# Nanobody swaps against a PC4-domain protein

How can a nanobody grip a surface where exposed strand backbone and small nonpolar side chains lie beside a heavily charged helix? Its loops must bury the nonpolar parts while keeping the polar groups satisfied. The target here was a transcriptional coactivator p15 (PC4) C-terminal domain-containing protein from unclassified Elusimicrobiota, possibly just one domain of it. All structures and binding effects below were inferred by computation, not observed.

Target: MRKRIGDPLTIFMNATPVAKIAKTRLEEIRVSVLRNNKVDVRTYFHYPQEPEPKPTKKGLMLSFKYIPQILAAFGKLLKDEKYEFNLLLNETEKEQLKTYTGDYKGARLVHIRSFYRKEGVFQPGKGIAFPRGLLVPVIDALKRAEELKD

Starting nanobody: QVQLVESVGGLVQPGDSLRLSCAASGPNFRGLLIAWFRQVPGKEREFVSHIFGKSMTKYADSVEGRFTISRDSAKRTVYLQMNTLAPEDTAAYYCAAGIPVYGLSTRAEDYTSWGQGTLVTVSS

Predicted structure:
């Protein structure tokens, strides 16, 4: 049994979900607005015999200030499947936040991911990836999140 | 889980206006897409309008320019202002709510909660 502090369910008790997007048969992406005025974008997994899917570690919380740049890049990729991008949304001494395209086993993936510095080199951290085919619902979900911005 | 209660409709003359309200109770009001549908007996429910948040709205072509959907978050209520009513607007009007799986939706099956409906009759 997990400790009360740091329990994933406790963290999301006050989230306002605005979209549920099927990713695979057992996975869905949820976009939620949190009480701290941030947007959570996260993969949820459906376990057999569970009435609701559970959040996974594949996701991150975003400040609303990054959403316009993300939407602009996503919009260009929607209009041109060959468009590629690698945008640095934020950087500190220890962390970067990026959105970028990548190829994996012949599929074009779209990423939103944090990176952390380890031994002078930024390594991939928390994030989410999804195929270009989900751009329309993801763009719509982020626009819905913006409607709830404080 | 969310409960929806429409206002009383009415009998009006062509050219008149009428305002319907839909009061919502229950969880997650902020994140709900709230819609109006209407139904004439023997036909399928027809999308009229929906609203998400403060300003994300959509209208059926047949009502755009005449109907206005709006939201009062403090009262947890959505309104449909119907102007320039015509006999073809006669129907049972239903309030509906949901969290769409794929973007903004105009299909009745994408909504999970429904009001009981209210009759609007426009006659000469």
């Amino acid at each position: 049994m997990r400790k009360r502090i740091g329990d994933p369910l406790t963290i999301f008790m006050n989230a306002t979900p605005v979209a549920k997007i099927a990713k695979t048969r057992l996975e869905e992406i949820r976009v939620s607005v949190l009480r701290n005025n941030k947007v959570d974008v996260r993969t949820y997994f459906h376990y057999p015999q569970e009435p609701e899917p559970k959040p996974t570690k594949k996701g991150l919380m975003l400040s609303f200030k990054y959403i316009p740049q993300i939407l602009a890049a996503f919009g260009k990729l929607l209009k041109d499947e060959k468009y590629e991008f690698n945008l640095l949304l934020n950087e500190t001494e220890k962390e970067q936040l990026k959105t970028y395209t990548g190829d994996y086993k012949g599929a074009r993936l779209v990423h939103i991911r944090s990176f952390y510095r380890k031994e002078g080199v930024f390594q991939p951290g928390k994030g989410i990836a999804f195929p270009r085919g989900l751009l329309v619902p993801v763009i719509d979900a982020l626009k819905r999140a913006e409607e709830l911005k404080d | 889980q969310v409960q929806l209660v429409e206002s009383v409709g009415g009998l009006v003359q062509p050219g008149d206006s009428l305002r319907l309200s839909c009061a919502a109770s229950g969880p997650n009001f902020r994140g709900l897409l709230i819609a109006w549908f209407r139904q004439v007996p023997g036909k399928e429910r027809e999308f009229v309008s929906h609203i998400f948040g403060k300003s994300m709205t959509k209208y059926a072509d047949s009502v755009e320019g005449r109907f206005t959907i709006s939201r009062d978050s403090a009262k947890r209520t959505v309104y449909l202002q119907m102007n320039t009513l015509a006999p073809e607007d006669t129907a049972a009007y239903y309030c509906a709510a949901g969290i769409p799986v794929y973007g903004l939706s105009t299909r009745a099956e994408d909504y999970t909660s429904w009001g009981q409906g209210t009759l609007v009759t426009v006659s000469s």

Numbering runs sequentially along each chain, without an antibody scheme. The site comprised target strand residues T16–K20 and V33, helix residues K143, R144, E147 and L148, and loop residues K149 and D150. Every swap was made in the binder, on the running best, and was carried forward only where stated.

## 1. G53→N, I99→F, G103→L

In CDR2, G53 grazed target E147. In CDR3, I99 rested on target P17, V18 and A19, and the G103 backbone hydrogen-bonded to target R144. The variant was a weaker predicted hit than the running best. No reliable pose emerged; all three swaps added bulk, so crowding was plausible.

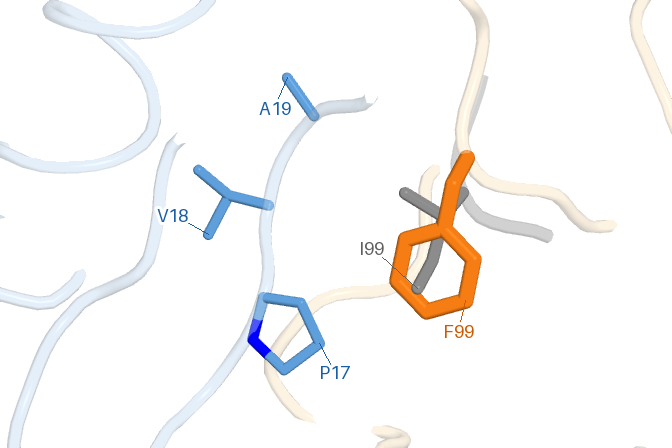
I99→F beside target P17, V18 and A19, with the old side chain gray, the new one orange and target residues blue. Here and below, any dashes link polar atoms that lie close in one sampled model; a bond that most other predictions lack is treated as absent in the text.

## 2. R30→G, S55→W, L104→E

Binder R30, in CDR1, hydrogen-bonded to the target's L148 backbone, S55 hydrogen-bonded to target E147, and L104 brushed target R144. This was probably a worse binder, by prediction. Its placement was uncertain, perhaps because glycine and tryptophan could not reproduce those side-chain bonds.

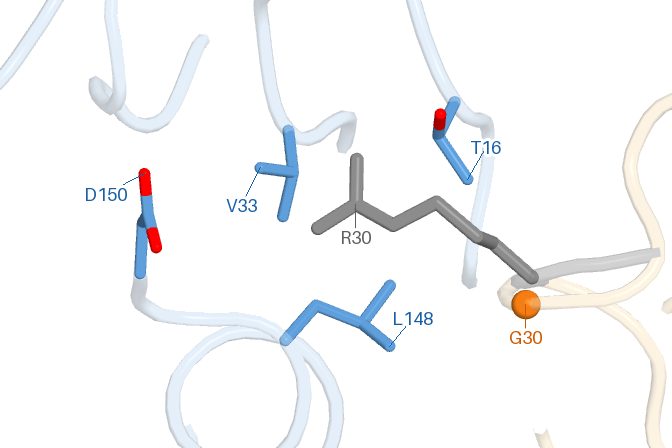
R30→G near target T16, V33, L148 and D150.

## 3. G31→D, F52→Q

Binder G31 lightly touched target T16, P17 and V18, while F52 lay against target V18, R144, E147 and L148. The swaps likely made a looser binder in the model. No convincing complex formed. Losing a ring that spanned strand and helix may have mattered.

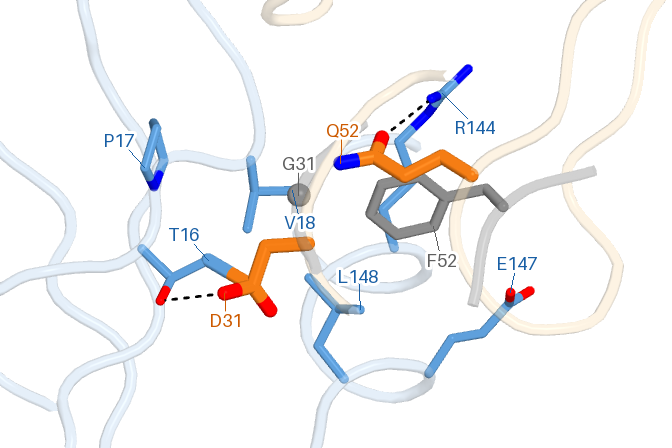
F52→Q and G31→D near target V18, R144, E147 and L148.

## 4. G53→K, K54→R

Binder G53 skimmed target E147, to which the K54 backbone hydrogen-bonded. The model indicated impaired binding. The pose was unresolved despite extra positive charge near the glutamate, suggesting that room or loop shape mattered more than charge.

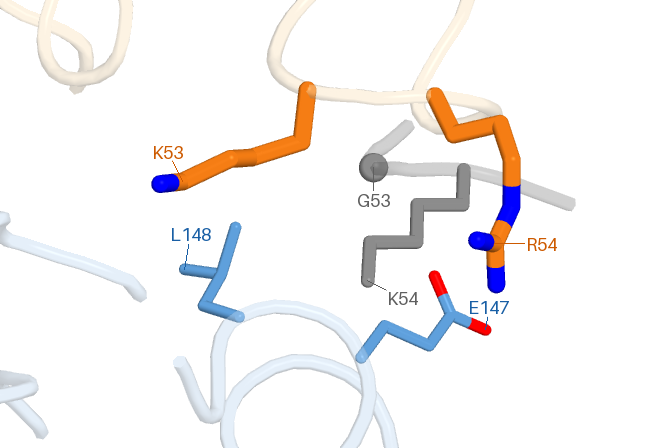
G53→K and K54→R near target E147 and L148.

## 5. F52→G, Y102→L

Binder F52 bridged the target's strand and helix, and Y102 leaned on target P137. With these swaps, predicted binding suffered. The nanobody found no dependable position; deleting the F52 ring could have left a cavity.

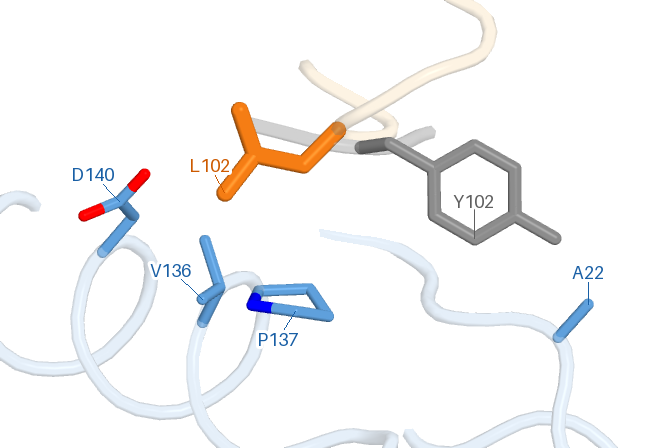
Y102→L near target A22, V136, P137 and D140.

## 6. G31→F, F52→R

Binder G31 sat at the edge of the target strand, and F52 contacted target V18 and R144, among others. Swapping in this pair was expected to leave a weaker binder. No trustworthy pose resulted, possibly because arginine put positive charge beside target R144.

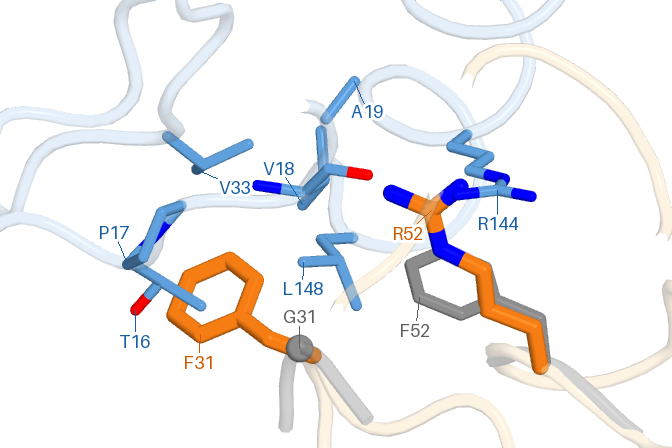
F52→R and G31→F, laid onto the earlier pose, near target P17, V18, R144 and L148.

## 7. F52→Y, G53→Q

Binder F52 nestled against target V18 and the helix, with G53 just reaching target E147. The variant was a weaker computed hit than the running best. Keeping a ring did not preserve a clear pose: either the hydroxyl or the glutamine may have lacked room.

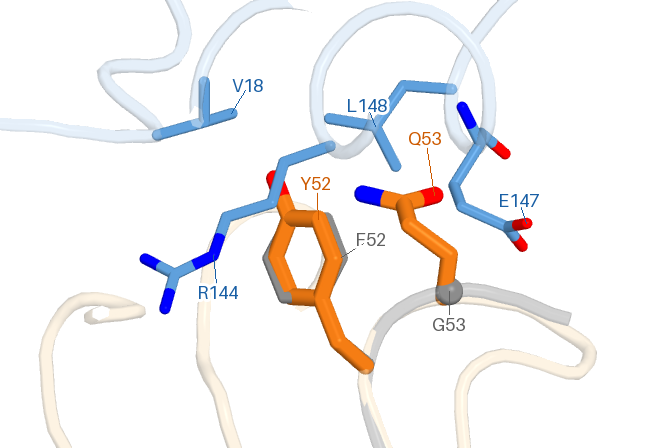
F52→Y and G53→Q, laid onto the earlier pose, near target V18, R144, E147 and L148.

## 8. R30→D, Y102→F, L104→H

Binder R30 bonded to the target's L148 backbone, Y102 met target P137, and L104 grazed target R144. This was probably a neutral change in predicted binding, and the running best stood.

D30 only brushed target T16 and L148, H104 made no lasting contact, and binder I99 left target V18. F102 covered target V136 and P137. Either the lost contacts mattered little or the added packing offset them.

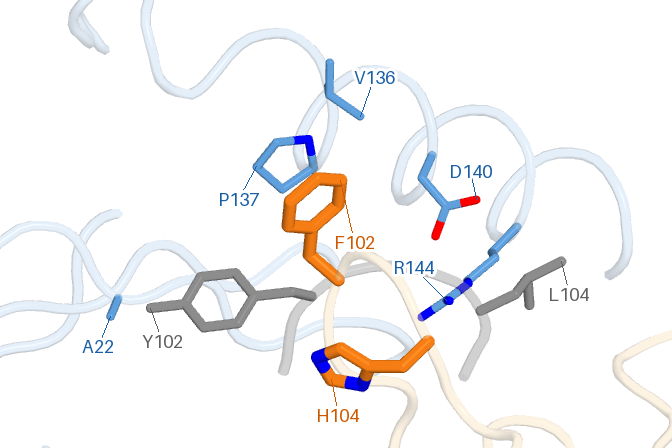
Y102→F and L104→H near target V136, P137 and R144.

## 9. G31→S, F52→L

Binder G31 skimmed target T16–V18, and F52 pressed against target V18 and the helix. These swaps likely loosened modelled binding. No firm pose appeared, hinting that nonpolar character alone could not replace the flat ring, though serine might have contributed.

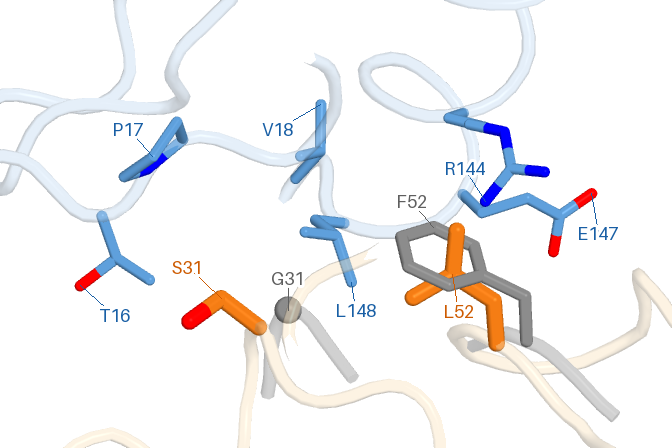
F52→L and G31→S near target V18, R144, E147 and L148.

## 10. F52→E, G53→H

Binder F52 and G53 both touched target E147, the glycine only faintly. The prediction was impaired binding. The complex was poorly defined; E52 may have repelled target E147, or histidine may have crowded the loop.

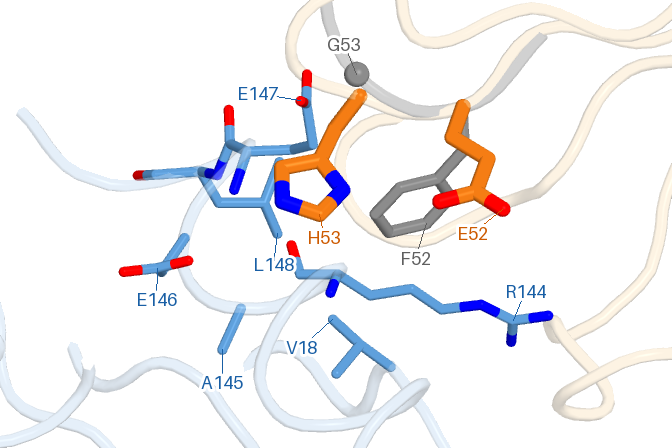
F52→E and G53→H, laid onto the earlier pose, near target V18 and R144–L148.

## 11. G53→D, S55→T

Binder G53 grazed target E147, which S55 held through backbone and side chain. Here, computed binding suffered. No credible pose emerged although threonine retained a hydroxyl. Like the earlier G53 swaps, this suggested a need for glycine, without isolating it.

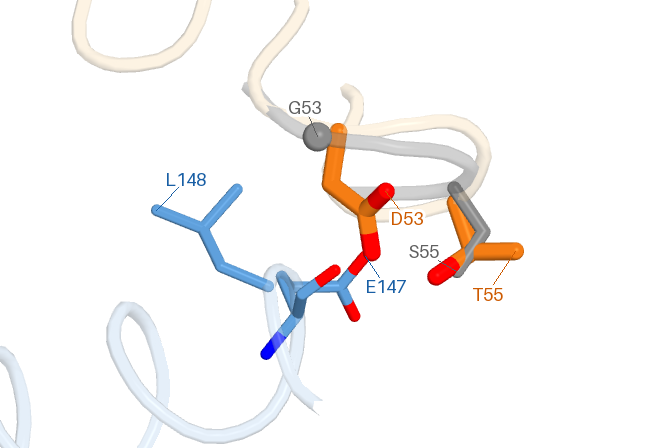
G53→D and S55→T, laid onto the earlier pose, near target E147 and L148.

## 12. G31→Y, V101→F, G103→S

Binder G31 brushed target T16–V18, V101 brushed target K20, I21 and A22, and the G103 backbone bonded to target R144. The swaps were predicted to leave a far stronger binder, which became the running best.

Y31 lay on target T16, V18 and L148 and hydrogen-bonded to the target's V33 backbone. F101 packed against target P17 and K20, pairing backbone to backbone with K20, while S103 only grazed target R144. Binder Y102 moved from target P137 to K20, and M56 reached target K143, though F52 and I99 left target V18. Firmer anchoring along the strand plausibly outweighed the losses.

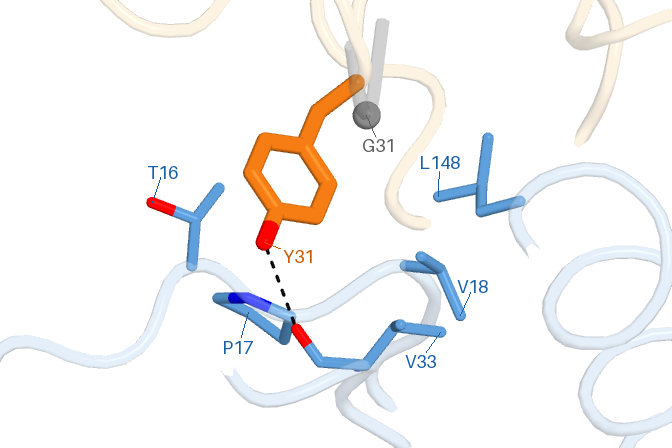
G31→Y near target T16, P17, V18, V33 and L148.

## 13. F101→V, S103→G

Binder F101 contacted target P17 and K20, and S103 skimmed target R144. The variant was a stronger predicted hit and became the running best.

V101 kept the backbone bond and lay along target P17–K20, apparently fitting the strand more closely. G103 still only grazed target R144. Binder P100 gained target V18 as Y31 lost it. These reversions left G31→Y as the only difference from the start, so that swap alone sufficed for a large predicted gain.

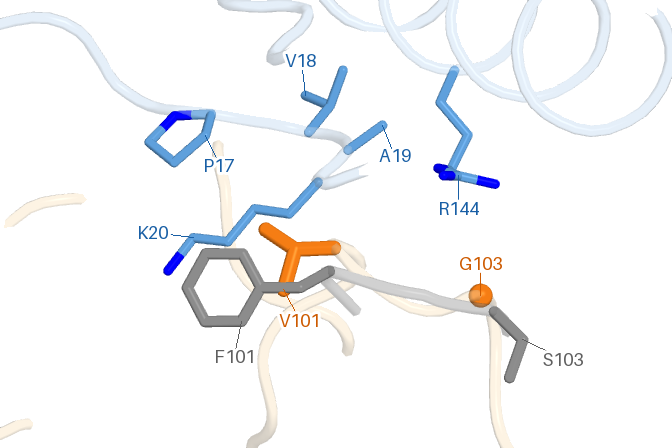
F101→V and S103→G near target P17–K20 and R144.

## 14. V101→I, G103→S

Binder V101 lined target P17–K20, and G103 brushed target R144. This was probably a much worse binder, according to the model. I101 kept its backbone bond but packed only against target K20, and binder P100 lost target V18. S103 still grazed target R144. Isoleucine's shape may have fitted the strand poorly, though serine could share the blame.

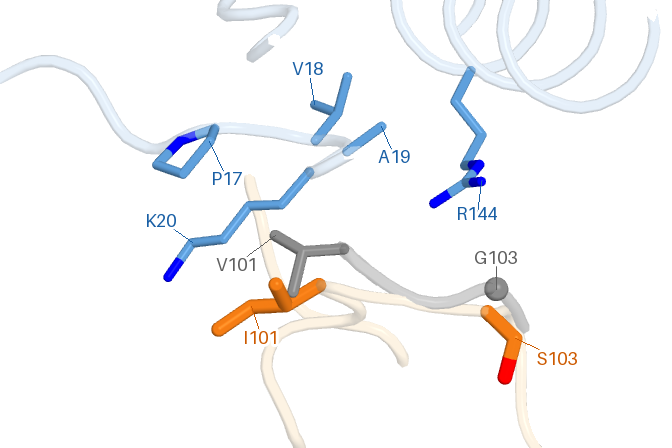
V101→I and G103→S near target P17–K20 and R144.

## 15. K54→P, P100→V, L104→N

The binder's K54 backbone bonded to target E147. P100 rested on target V18 with its backbone bonded to target R144, against which L104 packed. The swaps likely made a far looser binder in the prediction.

The pose shifted. P54, lacking an amide hydrogen, merely leaned on target E147; V100 grazed target K20 and R144; N104 had no stable contact. Binder V101 lost target P17 and V18, and R30 lost a salt bridge to target D150. New contacts, binder F52 with target V18 and binder S105 with target R144, apparently could not compensate.

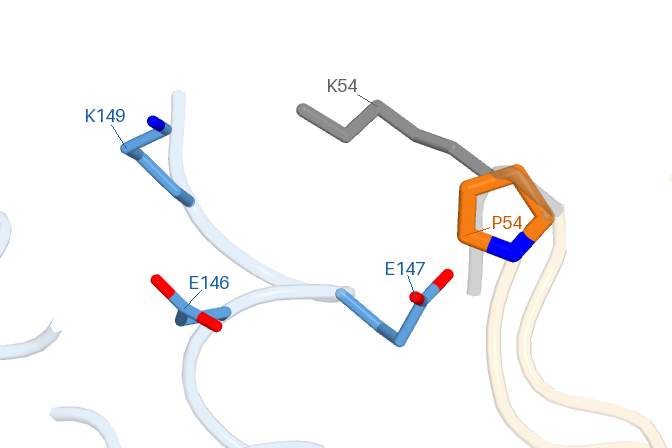
K54→P near target E146, E147 and K149.

## 16. Y31→A, G98→Y

Binder Y31 lay on target T16 and L148, while G98 had no consistent target contact. The model indicated improved binding, and this variant became the running best.

A31 settled on target P17, Y98 made no lasting target contact, and binder P100 left target V18. The contacts did not explain the gain. Y98 might have supported CDR3 internally, but neither swap was tested alone.

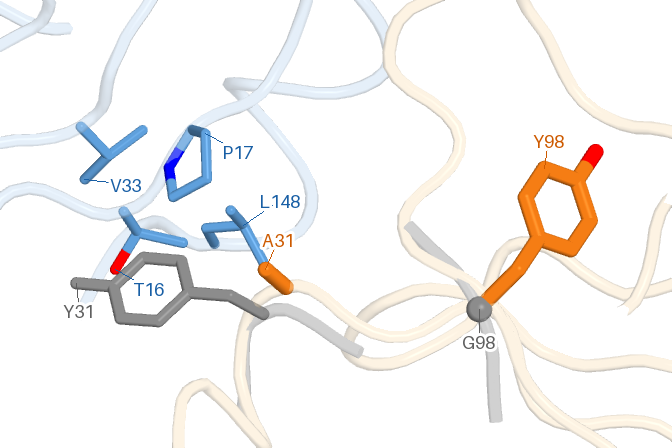
Y31→A and G98→Y near target T16, P17, V33 and L148.

## 17. A31→R, Y102→E

Binder A31 sat on target P17, and Y102 on target K20. With this pair, predicted binding suffered badly. R31 packed against target T16, while E102 only skimmed target K20 and R144 despite its complementary charge. Binder P100 lost its bond to target R144, and V101 lost target V18 and A19, suggesting that CDR3 had loosened.

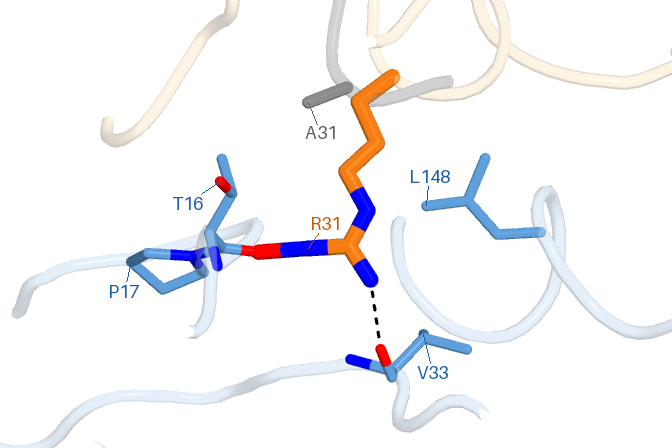
A31→R near target T16, P17, V33 and L148.

## 18. N28→S, Y102→F, G103→D

Binder N28 brushed target P17, Y102 rested on target K20, and G103 grazed target R144. Swapping these was expected to leave a much weaker binder.

S28 made no persistent contact. F102 bonded to target R144 through its backbone but left K20, and D103 only brushed R144. Binder A31 lost target P17, and V101 lost target V18. Since Y102→F had been tolerated in variant 8, its cost, if any, probably depended on context.

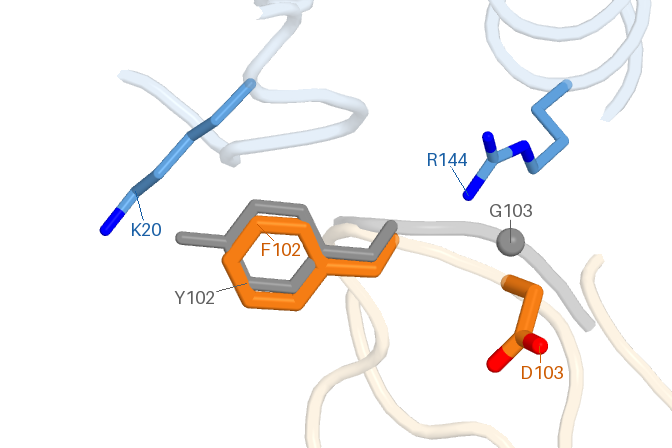
Y102→F and G103→D near target K20 and R144.

## The overall best design

Variant 16 was best overall, carrying G31→A and G98→Y relative to the start. It had a confidently modelled interface and far better predicted binding.

Final nanobody: QVQLVESVGGLVQPGDSLRLSCAASGPNFRALLIAWFRQVPGKEREFVSHIFGKSMTKYADSVEGRFTISRDSAKRTVYLQMNTLAPEDTAAYYCAAYIPVYGLSTRAEDYTSWGQGTLVTVSS

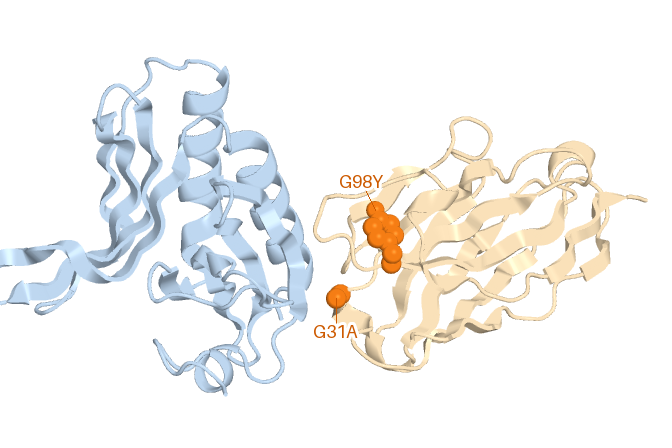
The whole final complex, with the target pale blue, the binder pale orange and side chains differing from the start as orange spheres.

## What this target wants

The predictions favored a binder that held both strand and helix. On the strand, V101 supplied compact nonpolar packing along target P17–K20 and a backbone bond to K20, with Y102's ring against that lysine. Position 31 did well with tyrosine, or with alanine alongside Y98.

On the helix, the predictions favored F52's ring against target R144, E147 and L148, and M56's flexible nonpolar chain across target K143, R144 and E147. The K54 backbone and small, polar S55 hydrogen-bonded to target E147. The P100 backbone and nonpolar L104 engaged target R144, while R30 reached the target's L148 backbone.

The predictions argued against replacing F52 or G53, placing proline at 54 or isoleucine at 101, and adding acids at 102 or 103 simply to match nearby positive charges. All those swaps came in combinations, so each warning remains an inference.